Recognition of a mixed polar and nonpolar surface by a helical minibinder

A site that mixes nonpolar side chains with carboxylates and hydroxyls poses a chemical dilemma: a binder must cover the greasy groups without stripping water from polar groups that it cannot repay with hydrogen bonds. Such a site lay on the tumor necrosis factor alpha-induced protein 8-like protein from Ditrysia, here the target of a 65-residue minibinder. All structures and binding effects described below were computed, and none was measured.

The target sequence was: MVSSSTEGGAWCARDISLRAQKKFLSRVGGNSSARALVLDEHAAKLLDQFLIVLRERVEKREAEKLVKHVIKSAVKLGVLRRHSQLSAADDRALEAFRSKFHTVLMAVVSFCEVEFSYDRGFLQDALRDSHQSLKSVVERHLSDKSVSRLAGVFALASRGELLDSLFSGQVDEDVLKLSRMLRKELDRGLL

The starting binder sequence was: MSEVVEELEREGLPFTLDAFFEVLRERLAGRGVDEEEIERKIRWLEENNPEYLRRIEREFRERRR

Predicted structure:
Amino acid sequence: MVSSSTEGGAWCARDISLRAQKKFLSRVGGNSSARALVLDEHAAKLLDQFLIVLRERVEKREAEKLVKHVIKSAVKLGVLRRHSQLSAADDRALEAFRSKFHTVLMAVVSFCEVEFSYDRGFLQDALRDSHQSLKSVVERHLSDKSVSRLAGVFALASRGELLDSLFSGQVDEDVLKLSRMLRKELDRGLL
Amino acid sequence: MSEVVEELEREGLPFTLDAFFEVLRERLAGRGVDEEEIERKIRWLEENNPEYLRRIEREFRERRR
Repeated sequence: MVSSSTEGGAWCARDISLRAQKKFLSRVGGNSSARALVLDEHAAKLLDQFLIVLRERVEKREAEKLVKHVIKSAVKLGVLRRHSQLSAADDRALEAFRSKFHTVLMAVVSFCEVEFSYDRGFLQDALRDSHQSLKSVVERHLSDKSVSRLAGVFALASRGELLDSLFSGQVDEDVLKLSRMLRKELDRGLL
Repeated sequence: MSEVVEELEREGLPFTLDAFFEVLRERLAGRGVDEEEIERKIRWLEENNPEYLRRIEREFRERRR
């Protein structure tokens, strides 16, 4: 078996999240042993499909960086939460983020399920609101580099030409697959 | 804005949710979606994305002023 890096032919959000979790734990806690992944397996599979969707519509390296930054941000915040490093105010901001991001996910599913319902401005606004809800937590607890990377994630996701390529006209099968996966997770009541 | 809202403006139709859904029905029918499936999609949208519809109504109220 060839042990490939994350950029080789073996992209796997689960493996990337495990490495990020171990690295971040060693930085904040001094103990790199992890009992369970912060990023659950269903979220990892969604992110693998999200990369497939993105790399058909943006430059490959840009798509990989975006998804990697999403994974790293989620892992870092999850580790901080698991290790009681977040205040009550941080938890309220994360709950606000969860609510705002739920709107983003429902919009994605709706625009795939109901042809012609797509509204670029609505989705851009929901993404902006999600970013603003999360921004202060990242600023308080993570590096300036992490803040910049988060801003880059939301900027890319909000590009009108990208959103139009996903939802305007007939929605391609890779996007429909992502939508079905999202709908399944939403039906599980996690949101 | 959505293609449906742009059509309401272009065709001089009222800025109401009723007119919005009528245009949406016409476009879905033009794609060959049968009437039963059209109504299922509209019901699904109403049940699962109320914030989207509230935004449309808010924009319509502003345009009618």

Residues cited with numbers above 100 belong to the target, and all others to the binder. In the starting model, the binder's second helix lay against a target loop bearing Val114, Glu115 and Phe116. Its third helix met the stretch from Met106 to Glu115, and its fourth covered Phe111 and Phe122. Each mutant was made from, and compared with, the best design so far, called the reference.

Arg55 to Tyr was examined first, and predicted binding was enhanced by it. In the fourth helix, the arginine had rested on the target's Phe122 and formed a salt bridge with Asp125. Tyrosine gave up the bridge but stayed against Phe122, suggesting that a ring suited this spot better than an ion pair competing with water. Elsewhere, the backbone of Met1 gained a hydrogen bond to Asp119, and Glu59 no longer lay close to that like charge. This mutant became the reference.

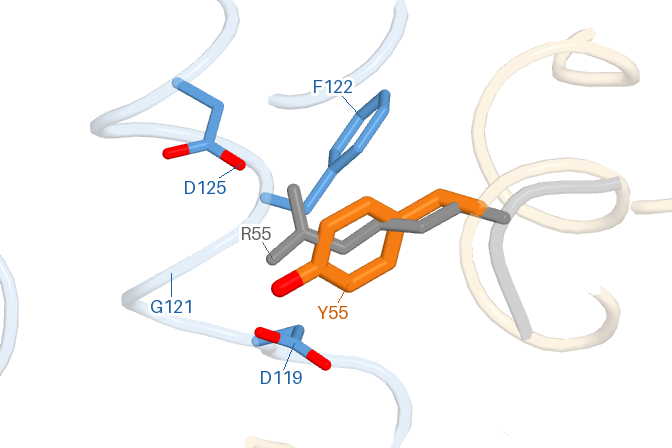
Arg55 to Tyr, with the old side chain in gray, the new one in orange, and target residues Asp119, Gly121, Phe122 and Asp125 in blue. These views use one predicted model apiece and draw its polar contacts as dashes; the text counts only contacts that most of the models share.

For Arg31 to Lys, in the second helix, the prediction was essentially unchanged relative to the reference. Both side chains lay against the target's Phe116, and both offer a flexible hydrocarbon stem with a positive tip, which probably made them interchangeable. Arg31 stayed.

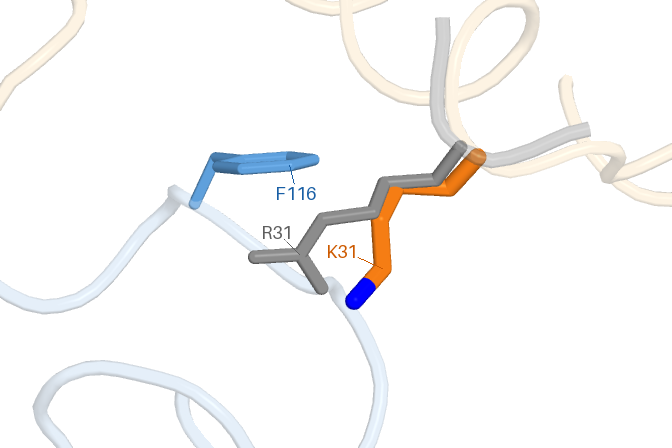
Arg31 to Lys beside target Phe116.

When it came to Arg27 to Glu with Tyr55 to Trp, modelled binding got much worse. Glu27, in the second helix, kept the contact with the target's Phe116. Trp55 spread from Phe122 onto Asp119 and Gly121 and hydrogen-bonded to Asp125, while Met1 lost its bond to Asp119. A new negative charge near an acidic loop may have been costly, or the indole too bulky, but the two effects could not be separated. The pair was discarded despite the tryptophan's broader footprint.

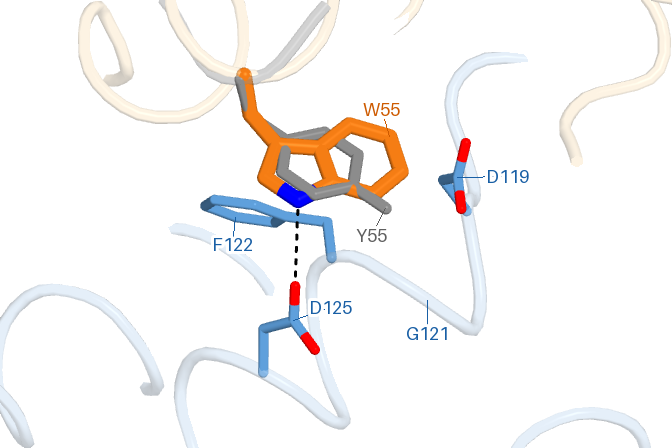
Tyr55 to Trp with target Asp119, Gly121, Phe122 and Asp125.

The predicted outcome for Arg27 to Gln with Lys41 to Leu, against the reference, was a large loss. Gln27 still touched Phe116. Lys41, in the third helix, had donated a hydrogen bond to the backbone of the target's Glu113 and paired with Glu115, whereas leucine offered only nonpolar contact with Val114. The Met1 bond and the contact of Leu28 with Glu115 also disappeared. Losing the lysine's polar partnerships was a plausible cause, although the glutamine may have contributed.

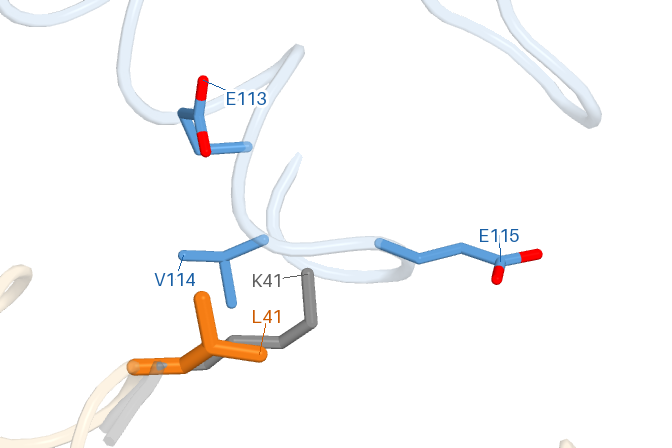
Lys41 to Leu with target Glu113, Val114 and Glu115.

Arg40 to Trp was examined next, and computed binding was practically unaffected. This third-helix arginine had no persistent contact with the target, and tryptophan only grazed Glu113 and Arg183, presumably burying too little surface to matter. It was not adopted.

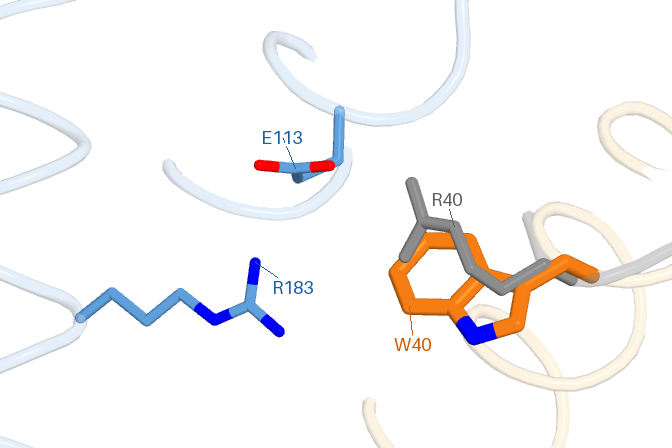
Arg40 to Trp near target Glu113 and Arg183.

With Tyr52 to Phe and Tyr55 to Arg, both in the fourth helix, binding was predicted to weaken relative to the reference. Phe52 remained against the target's Phe111 and Phe122 but, lacking a hydroxyl, lost the hydrogen bond to the Ser117 backbone. Arg55 recovered its salt bridge with Asp125, and the Met1 bond vanished. Because the mutation at 55 undid an earlier gain, the result did not establish what the hydroxyl at 52 was worth. Both tyrosines were retained.

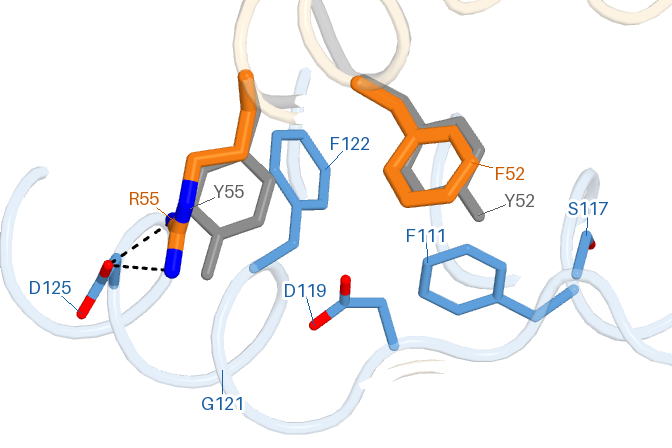
Tyr52 to Phe and Tyr55 to Arg among target Phe111, Ser117, Asp119, Phe122 and Asp125.

As for Glu7 to Arg with Arg31 to Ile, predicted binding got better. Position 7, in the first helix, made no lasting target contact with either side chain. Ile31 kept the contact with Phe116 and added Glu115, while Tyr55 reached Asp119. The branched side chain may have fitted the loop more closely, or the charge reversal at 7 may have favored approach to an acidic site from a distance. Neither could be credited alone, and both entered the reference.

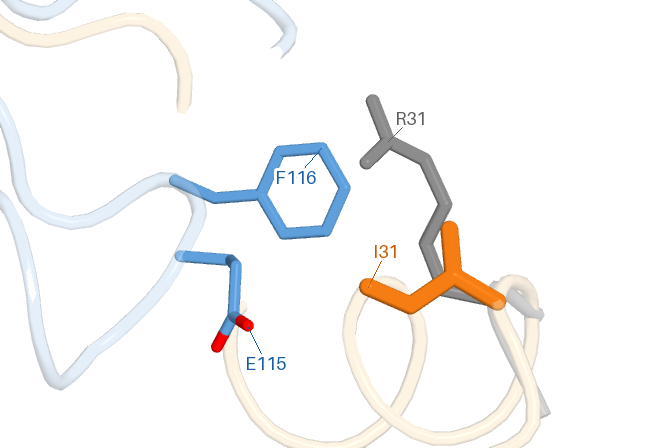
Arg31 to Ile beside target Glu115 and Phe116.

The computed result of Leu45 to Phe, compared with this reference, was a gain. From the third helix, leucine had merely brushed the target's Ser110, whereas phenylalanine settled against Ser110, Val114 and Ser117, apparently filling space that had been left open. Tyr52 also gained a hydrogen bond to Asp119, although the Ser2 backbone lost one, Leu28 left Phe116 and Glu51 left Phe122. Phe45 was carried forward.

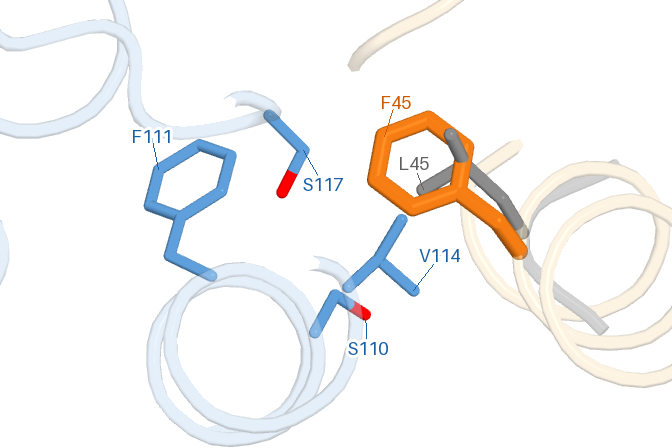
Leu45 to Phe with target Ser110, Phe111, Val114 and Ser117.

Ile31 to Arg was then examined, and it left predicted binding about the same. The restored arginine gave up Phe116 and formed a salt bridge with the target's Glu115, but Lys41 lost its own bridge to that carboxylate, so one ion pair seemed simply to replace another. Ile31 stayed in the reference, though it showed no clear advantage in this background.

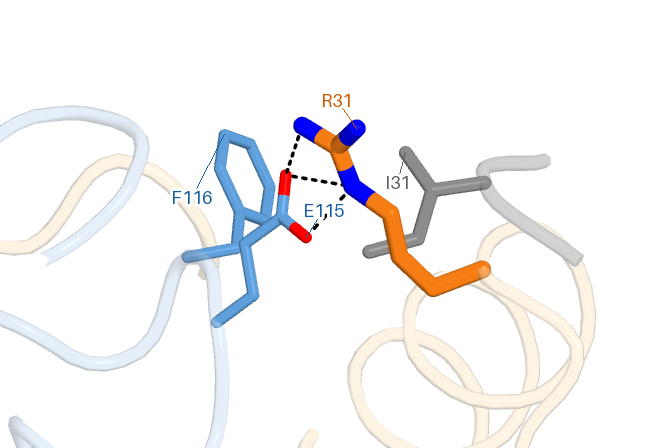
Ile31 to Arg beside target Glu115 and Phe116.

For Gly30 to Glu, modelled binding was effectively unchanged relative to the reference. Neither residue at this second-helix position engaged the target steadily, and the added carboxylate presumably remained in water. The glycine was kept.

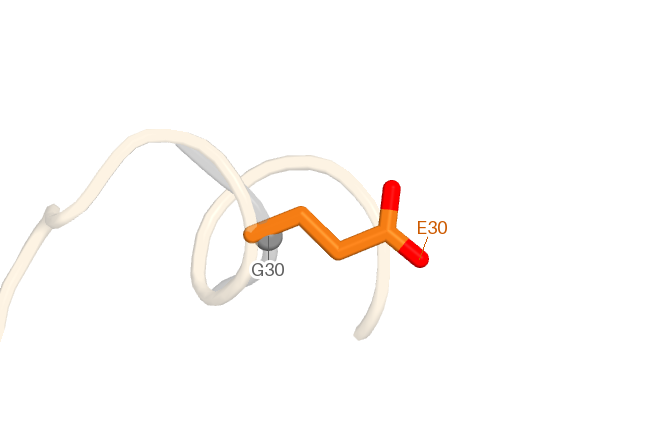
Gly30 to Glu, with no target residue near enough to be drawn.

When it came to Arg40 to Ala, predicted binding stayed roughly where it was. Alanine, like arginine, had no stable partner on the target. With both a large ring and a methyl group tolerated, position 40 appeared to play little part in recognition, and it remained arginine.

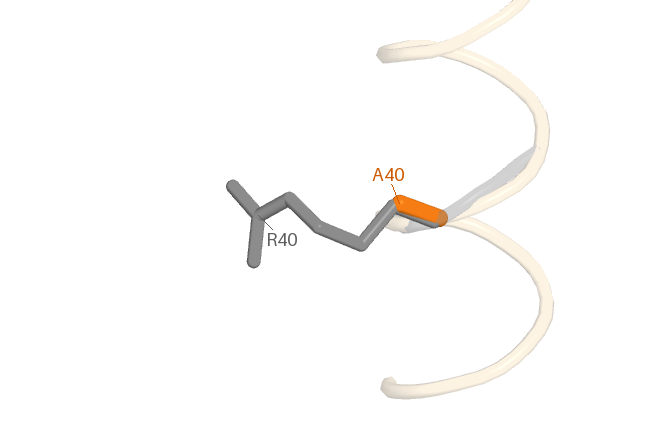
Arg40 to Ala, with no target residue within drawing range.

The predicted outcome for Arg27 to His, set against the reference, was a gain. Histidine preserved the contact with the target's Phe116 and added Glu115. The binder's Glu3, Val4 and Val23 also closed around Phe116, while Ile31 withdrew from it, Leu28 from Glu115 and Ser2 from Asp119. The compact ring may have allowed the first two helices to enclose the phenyl group more fully. A full positive charge was evidently not required at 27, and His27 joined the reference.

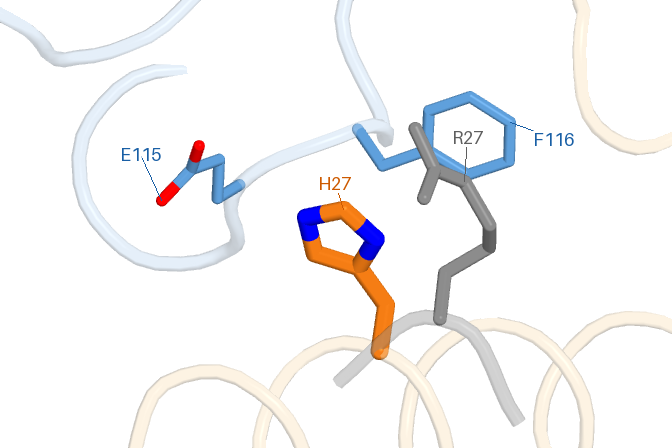
Arg27 to His beside target Glu115 and Phe116.

Met1 to His was examined at the binder's amino terminus, and computed binding was little affected. The hydrogen bond to the target's Asp119 came from the backbone, which probably explains why it survived the exchange. Trp44 lost a hydrogen bond to Asp187 at no evident cost. Met1 was retained.

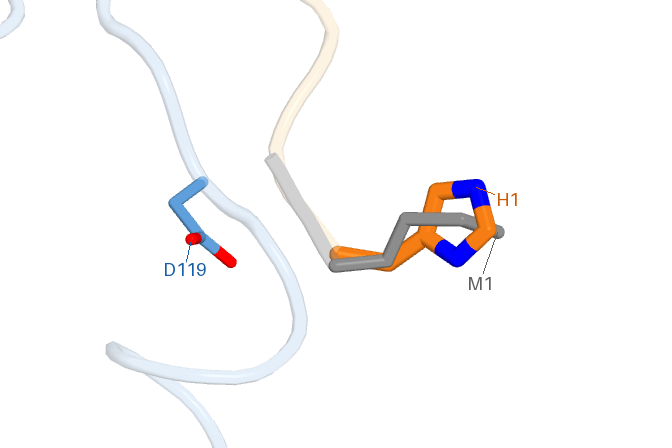
Met1 to His near target Asp119.

For Glu3 to Tyr with Tyr52 to Asn, predicted binding was greatly weakened relative to the reference. Glu3 had touched the target's Phe116, and Tyr52 had lain against Phe111 and Phe122 while hydrogen-bonding to Asp119. The mutant could not be placed reliably on the target, so its contacts were unknown. Removal of the ring at 52 was a reasonable suspect, since a small amide cannot cover the same nonpolar surface, but Tyr3 could not be cleared.

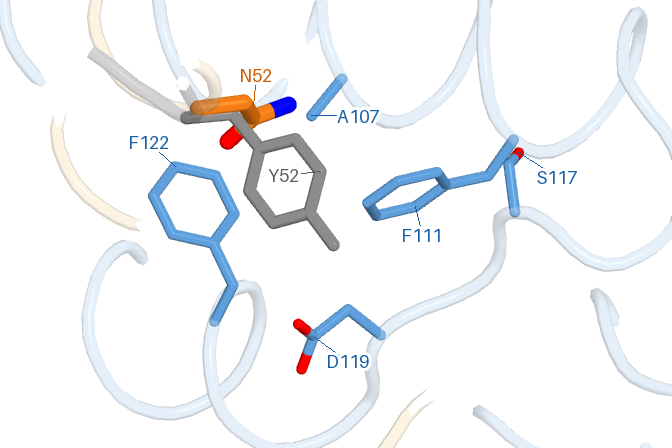
Tyr52 to Asn, laid onto the earlier design's pose, with target Ala107, Phe111, Ser117, Asp119 and Phe122.

In the case of Leu28 to Asn, in the second helix, expected binding held about level. Nonpolar contact with the target's Val114 gave way to contact with Glu115 and a hydrogen bond to its backbone, while the binder's Ile42 moved against Val114. These exchanges seemed to balance, and Leu28 stayed.

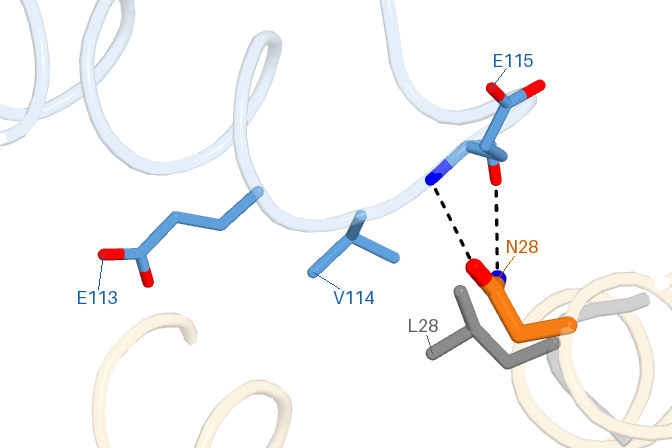
Leu28 to Asn with target Glu113, Val114 and Glu115.

The modelled outcome for Asn49 to Phe, with the reference as the point of comparison, was a large loss. From the loop between the third and fourth helices, asparagine had touched the target's Met106 and hydrogen-bonded to Ser110 and the Ala107 backbone. Phenylalanine touched all of these, and Phe111 and Phe122 besides, but could make neither bond. Leu28 also left Val114, Lys41 loosened against Glu113, and Trp44 lost its bond to Asp187. The ring probably covered polar groups without satisfying them and disturbed the fit of its neighbors.

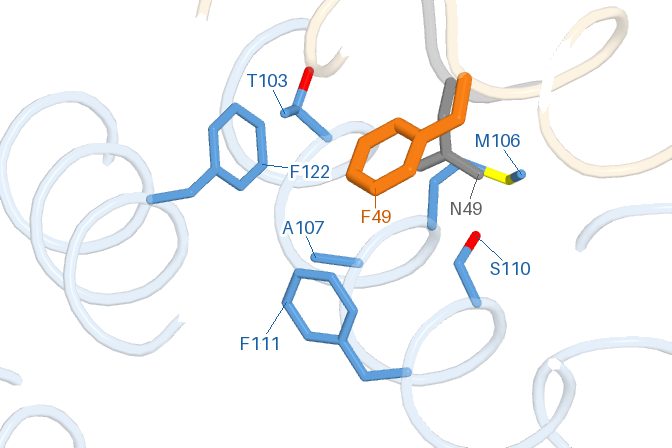
Asn49 to Phe among target Met106, Ala107, Ser110, Phe111 and Phe122.

Trp44 to Phe and Phe45 to His were examined together, and predicted binding was sharply diminished. Phe44 kept the target's Val109 and Arg183 and reached Ser110 and Glu113, but lost Met106 and the hydrogen bond to Asp187. His45 kept Val114 and Ser117 while trading Ser110 for Phe111. The second helix's contacts shifted, and the binder's Glu37 came near the like charge of Glu113. A smaller ring at 44, a more polar one at 45, or both may have unsettled the third helix.

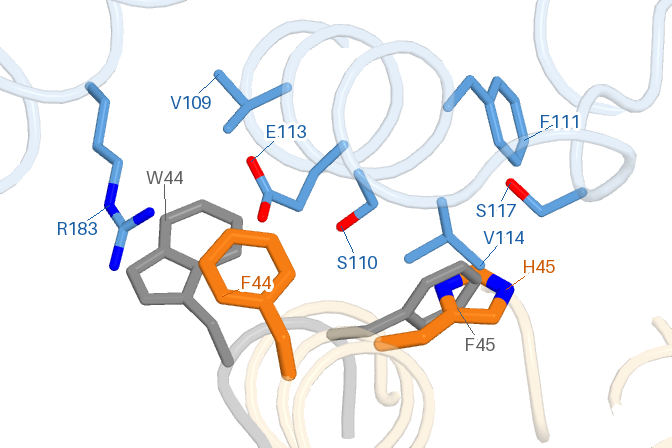
Trp44 to Phe and Phe45 to His with target Val109, Ser110, Phe111, Glu113, Val114, Ser117 and Arg183.

For Phe45 to Ala with Asn49 to Ile, the prediction was much weaker binding than the reference. Alanine only skimmed the target's Ser110 and no longer reached Val114 or Ser117. Isoleucine kept Met106 but forfeited the hydrogen bonds to Ala107 and Ser110, and Leu28, Lys41 and Trp44 lost the same contacts as in the Phe49 mutant. The loss could not be apportioned, though it agreed with the single mutations at both positions.

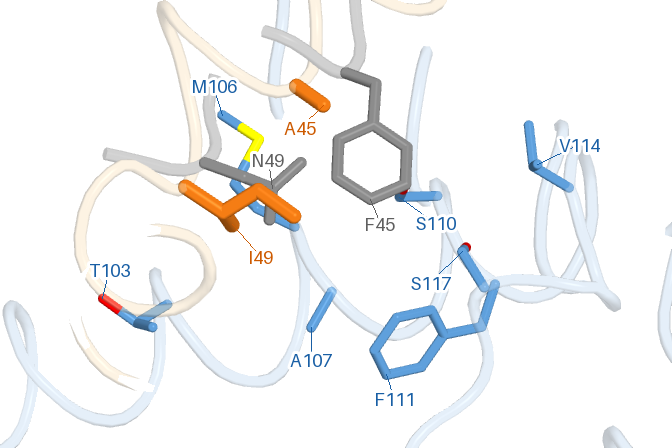
Phe45 to Ala and Asn49 to Ile with target Met106, Ala107, Ser110, Val114 and Ser117.

The best design overall thus carried Glu7 to Arg, Arg27 to His, Arg31 to Ile, Leu45 to Phe and Arg55 to Tyr. It was predicted to bind far better than the starting binder, and its interface was modelled with confidence, although Glu59 again lay near the like charge of the target's Asp119.

Its sequence was: MSEVVERLEREGLPFTLDAFFEVLREHLAGIGVDEEEIERKIRWFEENNPEYLRYIEREFRERRR

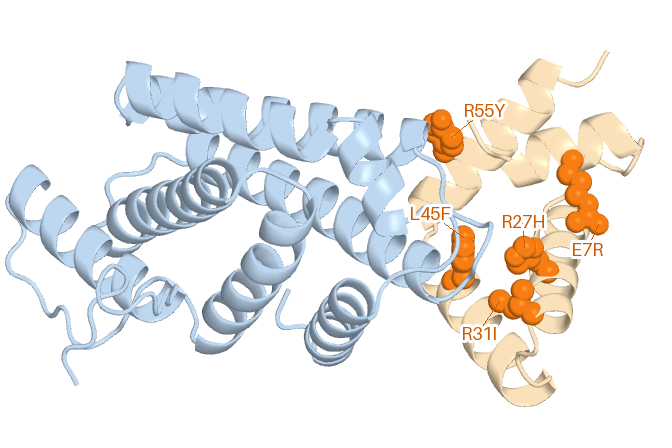
The whole final complex, with the target in pale blue, the binder in pale orange, and side chains that differ from the start as orange spheres.

Against this target, the predictions favored rings fitted to nonpolar patches, with polar side chains preserved between them. The clearest preferences were phenylalanine at binder position 45 against Ser110, Val114 and Ser117, tyrosine at 55 against Phe122, histidine at 27 beside Phe116, and a small hydrogen-bonding asparagine at 49 facing Ala107 and Ser110. Paired mutations suggested, less firmly, keeping Trp44 against Val109 and Arg183, Tyr52 against Phe111 and Phe122, and Lys41 as a donor to the Glu113 backbone. Positions 1, 28, 30, 31 and 40 tolerated the replacements tried. The predictions argued against shrinking the central aromatic side chains, and against replacing a well-paired polar group with a hydrophobic one, even when the replacement touched more of the target.